Researcher: The target is an RNA polymerase sigma-70 region 2 domain-containing protein from Bacillaceae: MHIDKLLIERIQKRDTRALEELYDRYSSYLYNLIKRKTNDVKQIISLLKQLFQEIWQNPHHFLQEKYVSIALSNYCMKHL

The starting antibody Fv, numbered sequentially along each chain, is: VH: EVQLVESGGGLVKPGGSLKLSCTASGFIFIISAMSWVRQTPEKRLEWVAFINELLGRTYYPDTVKGRFTISRDNAENTLYLQMSSLKSEDTAIYYCARTKVGYFDYWGLGTTLTVSS VL: DIQMTQSPSSLSASLGGRVTITCKASQDDSGYLAWYQHKPGKGPRLLIHYASILQPGIPSRFSGSGSGRDYSFSISNLEPEDVATYYCLQSYKRPSFGAGTKLELK

Here is the predicted structure of the unmutated complex.
């Protein structure tokens, strides 16, 4: 969906609302995705913090896949 | 079902302090953005604090900045509002609300703070 | 900061009728506009977000429209349970609410 790529583009322009919107869209989904691999809540939270810090610092990294959702999921699985 | 239950309201003299609590259930609290919103005696609604802890974000309006502190205890699924240097203008019903960009989707029933000499 | 001008401050209408409430933002808020119903002793209830998106479980007789600075909210086929105060909220920038509209039935 193009809305997620528009959010990343707004983040590239340092729009903090766009980061919060992306968080709203994906935080529960990503939490539950990671929870299927680990029951350690501290690890889940640490990974989500790391992910959203990376999105803020290097948003371009999350435009490499056909969908932003795939880029988010791949990051979580890779760094788990 | 989502439930938010505020507590800790009461009568306080001007200049005093009070800590409000809000216990949450029915959703993943630790990742959720949360706010405090108050209704004045004139029936106006005013946002007074916001937290998204995972993103490291907190915000306050200028009217309460420096006097109010929002915080949370994720092990207890509880949101707090520490209020100090209270003024008569802070008299209100205080609501805890789950926050999304653009709206507050769930609210508690409120807890009443009265600031009066 | 964005100021919201909500009109009217109160209104009275007949059962089965239709009412419209408006909110005007002092600046373009990009459609980040919500409508709430509030009854004494309860927390506010979200009816509509993003100007026109009806919350799940809210009857379709509630509707919202508008963009930019000008927003409308309507209730058709008024029922006794619609007696409440209604508020708009913008939250493109720091959240701010309209002053409210008290709805009564004749």
């Amino acid at each position: 969906m193009h809305i997620d790529k528009l959010l990343i583009e707004r983040i590239q322009k340092r729009d903090t609302r766009a980061l919060e919107e992306l968080y709203d869209r994906y935080s529960s989904y990503l939490y539950n995705l990671i929870k299927r691999k680990t029951n350690d809540v501290k690890q889940i939270i640490s990974l989500l913090k790391q992910l959203f810090q990376e999105i803020w610092q290097n948003p371009h990294h999350f435009l490499q896949e056909k969908y932003v959702s795939i880029a988010l999921s791949n990051y979580c699985m890779k760094h788990l | 079902e989502v439930q938010l239950v505020e507590s800790g309201g009461g009568l306080v003299k001007p200049g005093g302090s009070l800590k409000l609590s809000c216990t949450a259930s029915g959703f993943i609290f630790i990742i959720s953005a949360m706010s405090w919103v108050r209704q004045t005696p004139e029936k106006r609604l005013e946002w007074v604090a916001f937290i998204n802890e995972l993103l490291g974000r907190t915000y306050y309006p200028d009217t309460v900045k420096g006097r109010f502190t929002i915080s949370r205890d994720n092990a207890e699924n509880t949101l707090y509002l520490q209020m100090s240097s209270l003024k008569s203008e802070d008299t209100a019903i205080y609501y805890c609300a789950r926050t999304k960009v653009g709206y507050f989707d769930y609210w508690g029933l409120g807890t009443t703070l009265t600031v009066s000499s | 900061d964005i100021q919201m001008t909500q009109s009217p401050s109160s209104l009275s209408a007949s059962l089965g009728g239709r009412v419209t409430i408006t909110c005007k933002a002092s600046q373009d808020d990009s459609g980040y506009l919500a409508w709430y119903q509030h009854k004494p002793g309860k927390g506010p209830r979200l009816l509509i977000h993003y100007a026109s998106i009806l919350q799940p479980g809210i009857p379709s007789r509630f509707s919202g429209s508008g963009s930019g600075r000008d927003y409308s909210f309507s209730i058709s086929n008024l029922e006794p349970e619609d007696v409440a105060t209604y508020y708009c909220l913008q939250s493109y920038k720091r959240p701010s609410f309209g002053a409210g509209t008290k709805l009564e039935l004749k």

Modeller: Every structure, and whether an edit strengthens, weakens or maintains binding, is computed rather than measured.

Researcher: The first trial makes heavy-chain I28S and K100N. What happens?

Modeller: The pair is predicted to be severely damaging, so the starting design remains the template, the running best on which edits are made. Heavy-chain Ile28 rests against target Tyr31, which serine hardly reaches. At heavy-chain position 100, lysine and asparagine both just graze target Asp24. Lost hydrophobic packing is a plausible cause, but either edit could be responsible.

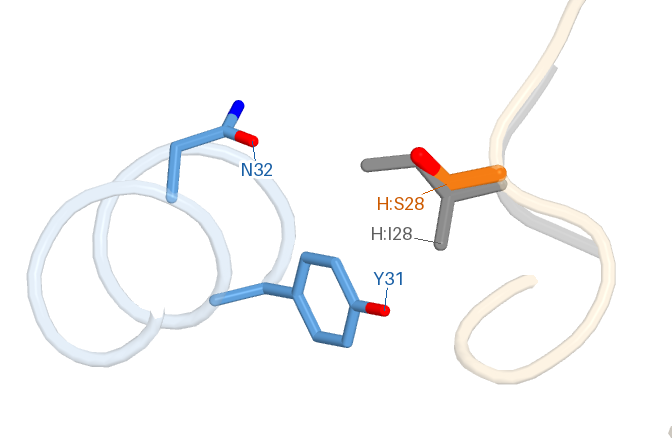
Heavy-chain I28S near target Tyr31 and Asn32, with the old side chain gray, the new one orange and target residues blue. Dashes in these pictures mark polar contacts in a single prediction; only those that persist from model to model count as bonds in the text.

Researcher: What about heavy-chain V101N, in CDR-H3?

Modeller: It is predicted to be damaging and is not kept. Valine packs against target Arg17, Glu20 and Glu21, while its backbone hydrogen-bonds to Asp24. Asparagine keeps that bond and adds hydrogen bonds to Arg17, but gives up Glu21. The new bonds may not repay the cost of stripping water from a polar amide.

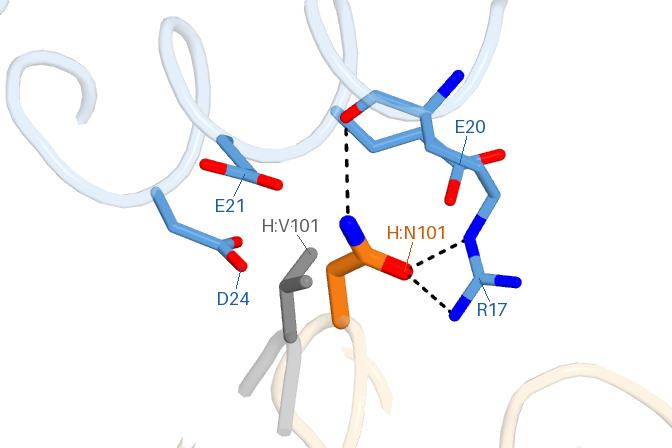
Heavy-chain V101N among target Arg17, Glu20, Glu21 and Asp24.

Researcher: How does heavy-chain I31L fare?

Modeller: This edit is predicted to be severely damaging, so isoleucine stays. Leucine retains the backbone hydrogen bond to target Tyr23 and the packing against Ser27 and Tyr31, but loses Ser28. Heavy-chain Asn52 and Leu54 also come away from target Tyr23. Moving one branch of the side chain seems enough to unsettle the neighboring loop.

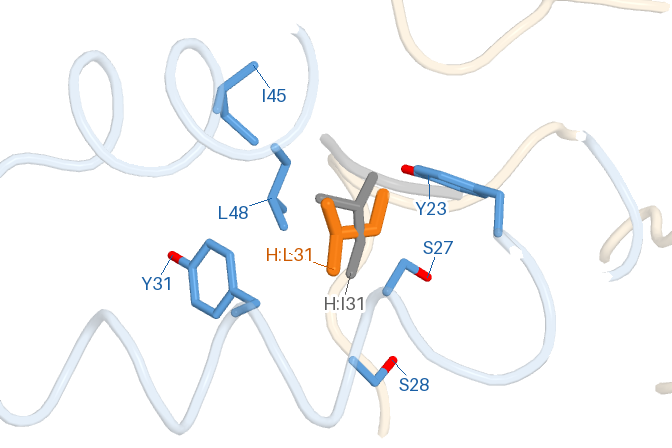
Heavy-chain I31L with target Tyr23, Ser27, Ser28 and Tyr31.

Researcher: And heavy-chain V101F?

Modeller: Phenylalanine is predicted to be advantageous, and it enters the template. It preserves valine's contacts with target Arg17, Glu20 and Glu21 and the backbone bond to Asp24, and now packs against Asp24 too. Next door, heavy-chain Lys100 gains packing and a salt bridge with that aspartate. The broad nonpolar ring probably covers more of the carbon portions of these charged side chains.

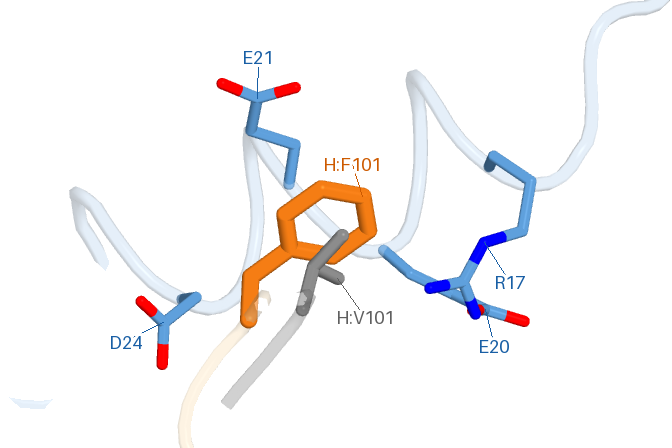
Heavy-chain V101F among target Arg17, Glu20, Glu21 and Asp24.

Researcher: What comes of heavy-chain L55F with T99L?

Modeller: Together they are predicted to be damaging, and both are dropped. Heavy-chain Leu55 nestles against target Glu20, Tyr23 and Phe52, whereas phenylalanine meets Lys49 and Gln53 instead. Target Glu20 also loses its salt bridge to heavy-chain Arg57 and its hydrogen bond to heavy-chain Tyr59. Heavy-chain position 99 loses only a faint contact with target Asp24. The ring may not fit leucine's niche, though its effect is not isolated.

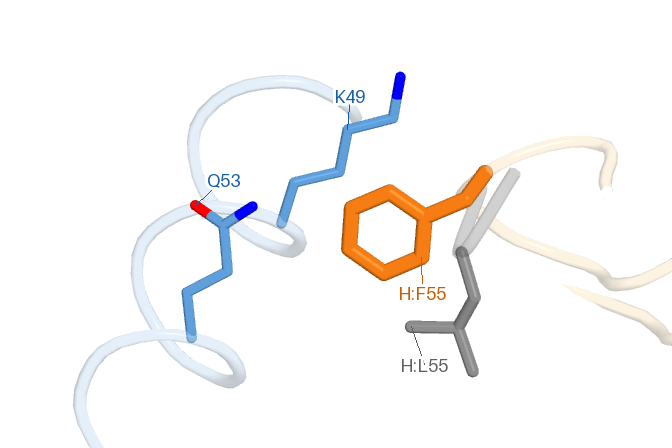
Heavy-chain L55F near target Lys49 and Gln53, with the old binder laid onto the new pose.

Researcher: The next trial combines heavy-chain L54R and light-chain Y32S.

Modeller: That is predicted to be severely damaging, leaving the template unchanged. Heavy-chain Leu54 lies against target Tyr23, Leu48 and Lys49, and arginine abandons this patch for a salt bridge with Glu20. Light-chain Tyr32 packs against and hydrogen-bonds to target Glu21, while serine holds no lasting contact. One new charge pair apparently cannot replace packing lost on both chains.

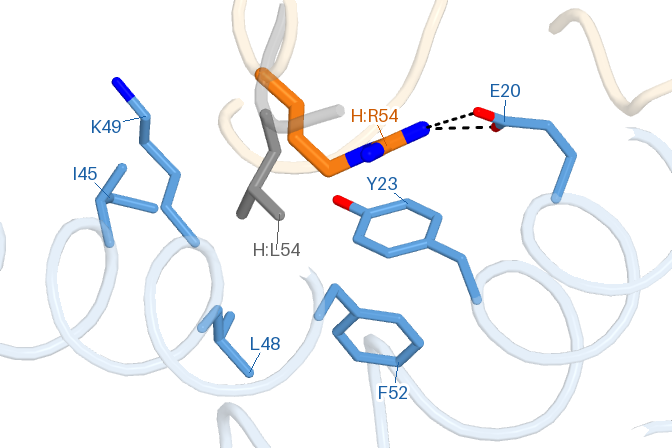
Heavy-chain L54R with target Glu20, Tyr23, Leu48 and Lys49.

Researcher: What does heavy-chain K100H do?

Modeller: It is predicted to be damaging, so lysine remains. Histidine still lies against target Asp24 but exchanges the salt bridge for a hydrogen bond to that residue's backbone. Heavy-chain Phe101 shifts its packing from target Arg17 and Glu20 toward Arg25. A flexible, positive side chain may suit this acidic spot better than a mostly neutral ring.

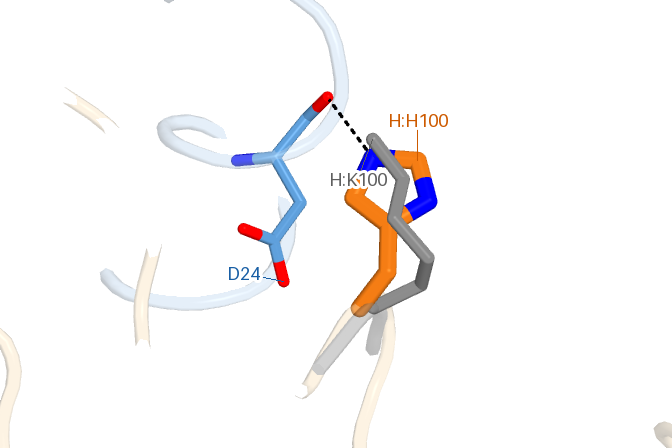
Heavy-chain K100H beside target Asp24.

Researcher: And light-chain Y32D?

Modeller: Aspartate is predicted to be severely damaging and is discarded. It forms a salt bridge with target Arg17 but loses tyrosine's hydrogen bond and packing with Glu21. It probably covers too little surface, and its charge may be unwelcome near that glutamate.

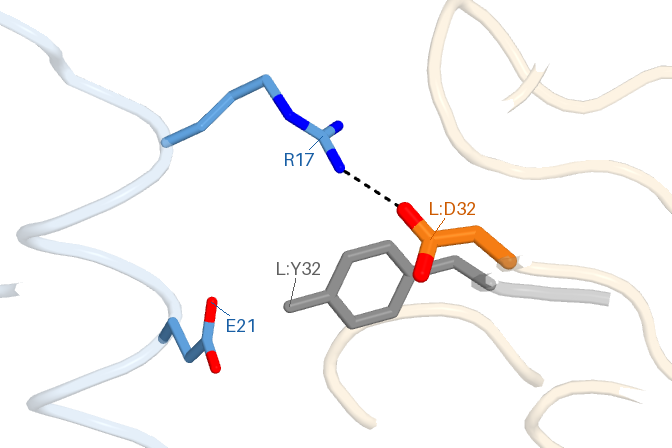
Light-chain Y32D with target Arg17 and Glu21.

Researcher: How about heavy-chain L54W and L55I?

Modeller: The combination is predicted to be severely damaging, and the template keeps both leucines. Tryptophan touches target Ile45 and Lys49 but misses Tyr23 and Leu48. Isoleucine makes no stable contact where leucine meets target Glu20, Tyr23 and Phe52. Heavy-chain Arg57 and Tyr59 also let go of target Glu20. Extra bulk, altered branching or both may keep CDR-H2 from seating.

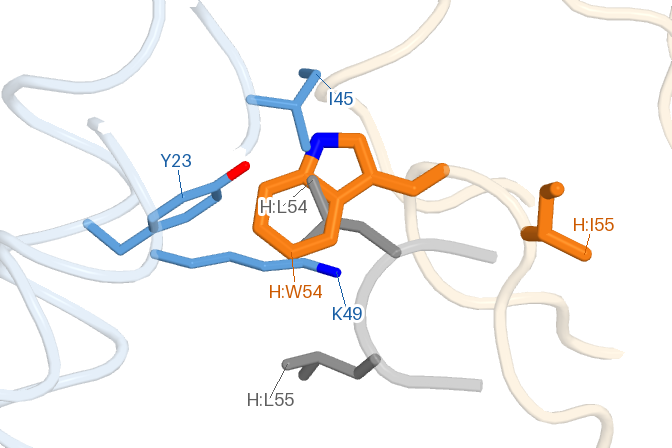
Heavy-chain L54W and L55I near target Tyr23, Ile45 and Lys49, with the old binder laid onto the new pose.

Researcher: Next come heavy-chain L55G and R57K.

Modeller: These are predicted to be severely damaging, and neither is kept. The variant cannot be placed reliably on the target, so its contacts are unknown. Glycine removes the side chain that meets target Tyr23 and Phe52, and lysine may not reproduce arginine's contacts with Thr16 and Glu20. Either could contribute.

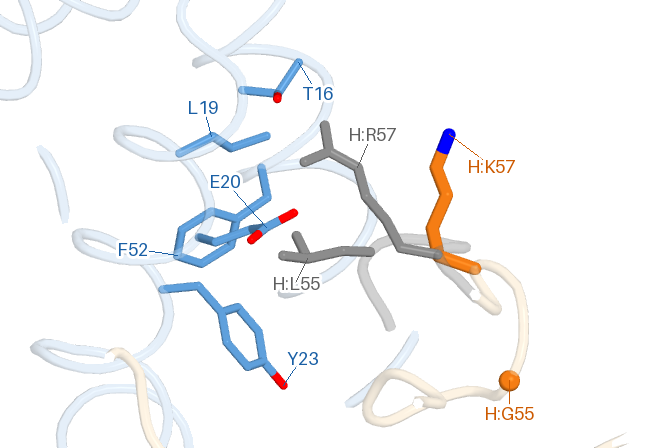
Heavy-chain L55G and R57K laid onto the earlier design's pose, near target Thr16, Glu20, Tyr23 and Phe52.

Researcher: What about heavy-chain I30V with Y103N?

Modeller: This pair is predicted to be advantageous, and both join the template. Valine packs against target Ile45 as isoleucine does, and heavy-chain position 103 has no persistent target contact before or after. Elsewhere, heavy-chain Leu55 gains target Leu19, heavy-chain Phe101 trades packing against target Arg17 for Arg25, and light-chain Tyr32 hydrogen-bonds to target Arg10. The salt bridges of heavy-chain Arg57 and Lys100 disappear, so they seem dispensable. The contacts do not reveal which edit helps.

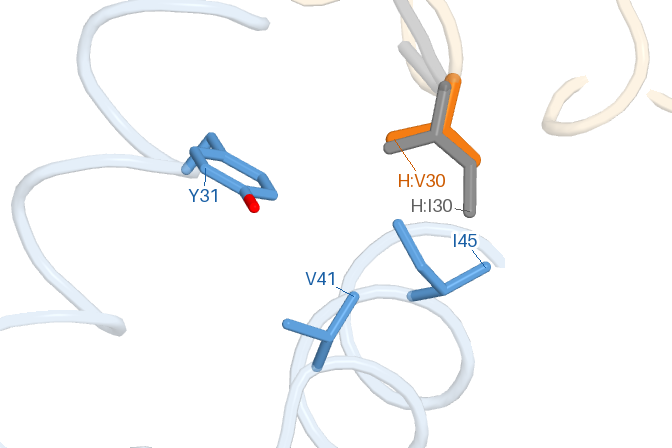
Heavy-chain I30V near target Tyr31, Val41 and Ile45.

Researcher: How does heavy-chain I28Y compare?

Modeller: It is predicted to be tolerated, with about no change, so the template keeps isoleucine. Tyrosine maintains the packing against target Tyr31 and adds a hydrogen bond to Asn32. Covering Tyr31 may be what counts here, with the extra bond merely replacing one to water.

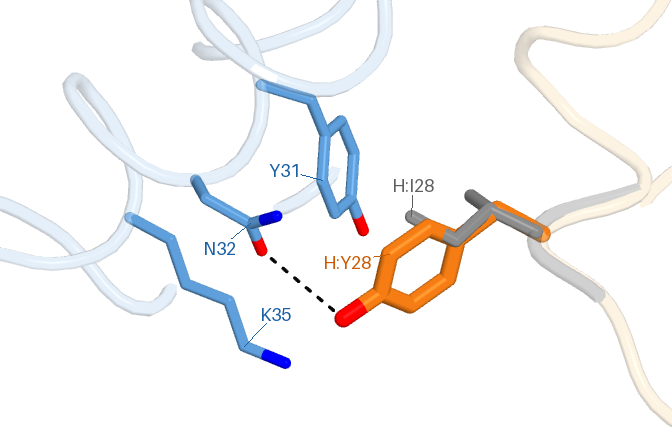
Heavy-chain I28Y with target Tyr31, Asn32 and Lys35.

Researcher: And heavy-chain I31S?

Modeller: Serine is predicted to be severely damaging and is set aside. No dependable binding arrangement emerges for it. Isoleucine spans target Ser27, Ser28 and Tyr31, which a small polar residue is unlikely to manage. Taken with the leucine trial, this suggests that both nonpolar bulk and exact shape matter.

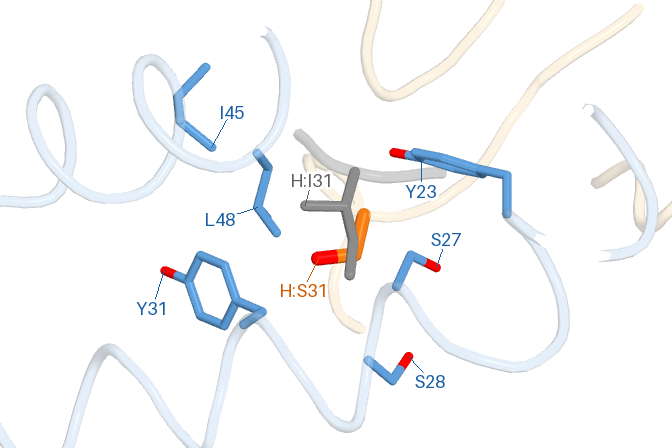
Heavy-chain I31S laid onto the earlier design's pose, near target Tyr23, Ser27, Ser28 and Tyr31.

Researcher: What follows from heavy-chain K100N with light-chain Y92L?

Modeller: The two are predicted to be severely damaging, and the template stands. In the template, heavy-chain Lys100 leans on target Asp24, and light-chain Tyr92 brushes target Arg10, Asp15 and Arg17. The variant's placement is too uncertain for contacts to explain the result. Both trials containing heavy-chain K100N fare badly, but neither tests it alone.

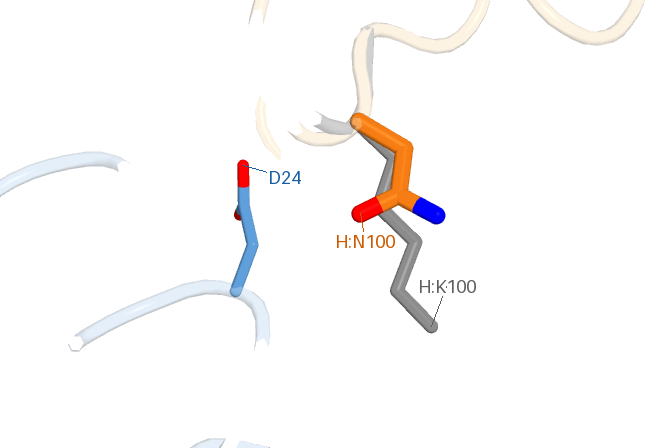
Heavy-chain K100N laid onto the earlier design's pose, beside target Asp24.

Researcher: What about heavy-chain F101R?

Modeller: That edit is predicted to be severely damaging, so phenylalanine stays. Arginine keeps the packing and backbone bond with target Asp24, but loses the backbone bond to Arg17 and the packing against Arg25. Although acidic residues are nearby, those two target arginines may repel another positive charge. Like asparagine here, it points to a preference for nonpolar side chains.

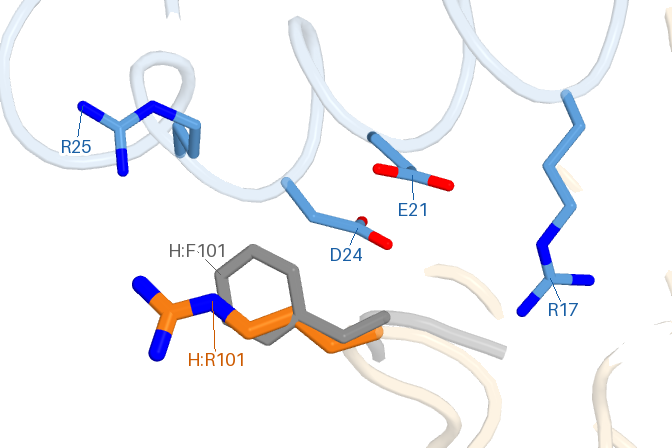
Heavy-chain F101R among target Arg17, Glu21, Asp24 and Arg25.

Researcher: The next trial pairs heavy-chain N52D with light-chain Y92G.

Modeller: It is predicted to be severely damaging, and neither edit is carried forward. Heavy-chain Asn52 sits against target Tyr23, a contact that aspartate fails to hold. Heavy-chain Leu54 also loses target Ile45 and Leu48, and heavy-chain Leu55 loses target Leu19. The light-chain glycine retains only a glancing contact with target Arg17. A charge beside the hydrophobic patch could disturb CDR-H2, while glycine could loosen CDR-L3.

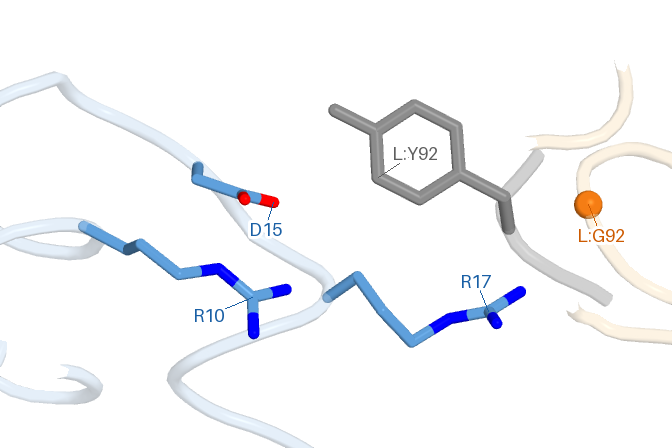
Light-chain Y92G near target Arg10, Asp15 and Arg17.

Researcher: How do heavy-chain L54V and R57L fare?

Modeller: They are predicted to be advantageous and become part of the template. Valine gives up target Ile45 but holds Tyr23, Leu48 and Lys49. Heavy-chain Arg57 by now only skims target Thr16, Leu19 and Trp56, whereas leucine settles against Thr16 and Glu20. Replacing a loosely engaged charge with nonpolar packing may help, though the credit belongs to the pair.

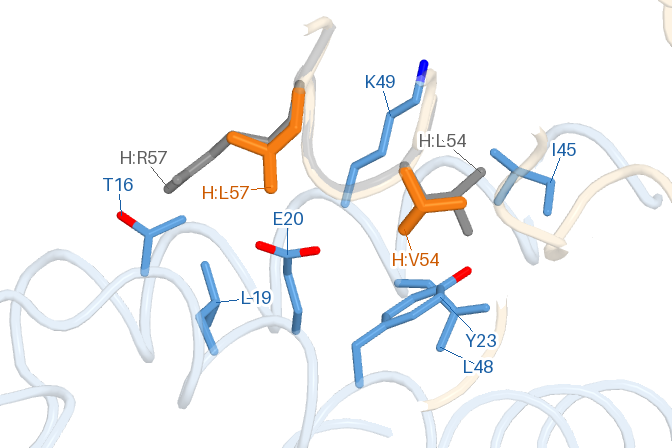
Heavy-chain L54V and R57L with target Thr16, Glu20, Tyr23, Leu48 and Lys49.

Researcher: And heavy-chain N52S with light-chain S91Q?

Modeller: These edits are predicted to be damaging and are not adopted. Serine loses asparagine's contact with target Tyr23, and heavy-chain Leu57 slips off target Thr16. Light-chain position 91 bonds to target Arg17 through its backbone with either side chain. The gains elsewhere apparently do not compensate. As with aspartate at heavy-chain position 52, losing target Tyr23 is a possible cause that is not isolated.

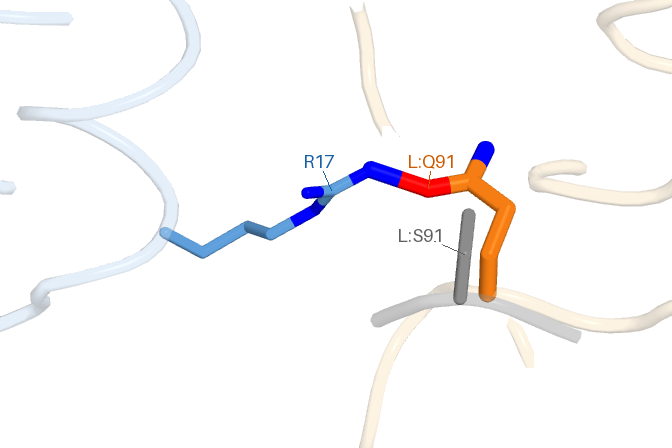
Light-chain S91Q beside target Arg17.

Researcher: Which design is best overall?

Modeller: It carries heavy-chain I30V, L54V, R57L, V101F and Y103N with an unchanged light chain, a set predicted to be highly advantageous over the start: VH: EVQLVESGGGLVKPGGSLKLSCTASGFIFVISAMSWVRQTPEKRLEWVAFINEVLGLTYYPDTVKGRFTISRDNAENTLYLQMSSLKSEDTAIYYCARTKFGNFDYWGLGTTLTVSS VL: DIQMTQSPSSLSASLGGRVTITCKASQDDSGYLAWYQHKPGKGPRLLIHYASILQPGIPSRFSGSGSGRDYSFSISNLEPEDVATYYCLQSYKRPSFGAGTKLELK

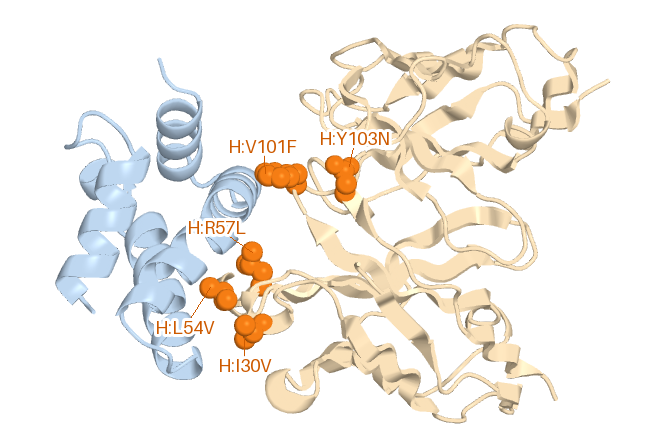
The whole final complex, with the target pale blue, the binder pale orange and side chains that differ from the start as orange spheres.

Researcher: What does this target want from a binder?

Modeller: The predictions favor closely fitted nonpolar packing along its helices. In CDR-H1, that means heavy-chain Ile31 against target Ser27, Ser28 and Tyr31, with isoleucine or tyrosine at heavy-chain position 28 and heavy-chain Val30 against target Val41 and Ile45. In CDR-H2, where the evidence comes from paired edits, they favor neutral heavy-chain Asn52 and aliphatic Val54, Leu55 and Leu57, covering target Tyr23 and its surroundings from Thr16 across to Phe52.

Even on the charged patch around target Asp24, they favor a nonpolar ring at heavy-chain position 101, with lysine at 100. Light-chain Tyr32 covers target Arg17 and Glu21 and bonds to Arg10, while the backbone of light-chain Ser91 holds target Arg17.

They disfavor reshaping heavy-chain Ile31, shrinking light-chain Tyr32, polar or charged residues at heavy-chain position 101, and probably bulky ones at heavy-chain positions 54 and 55. A new salt bridge or hydrogen bond is not expected to improve binding here when it costs established packing.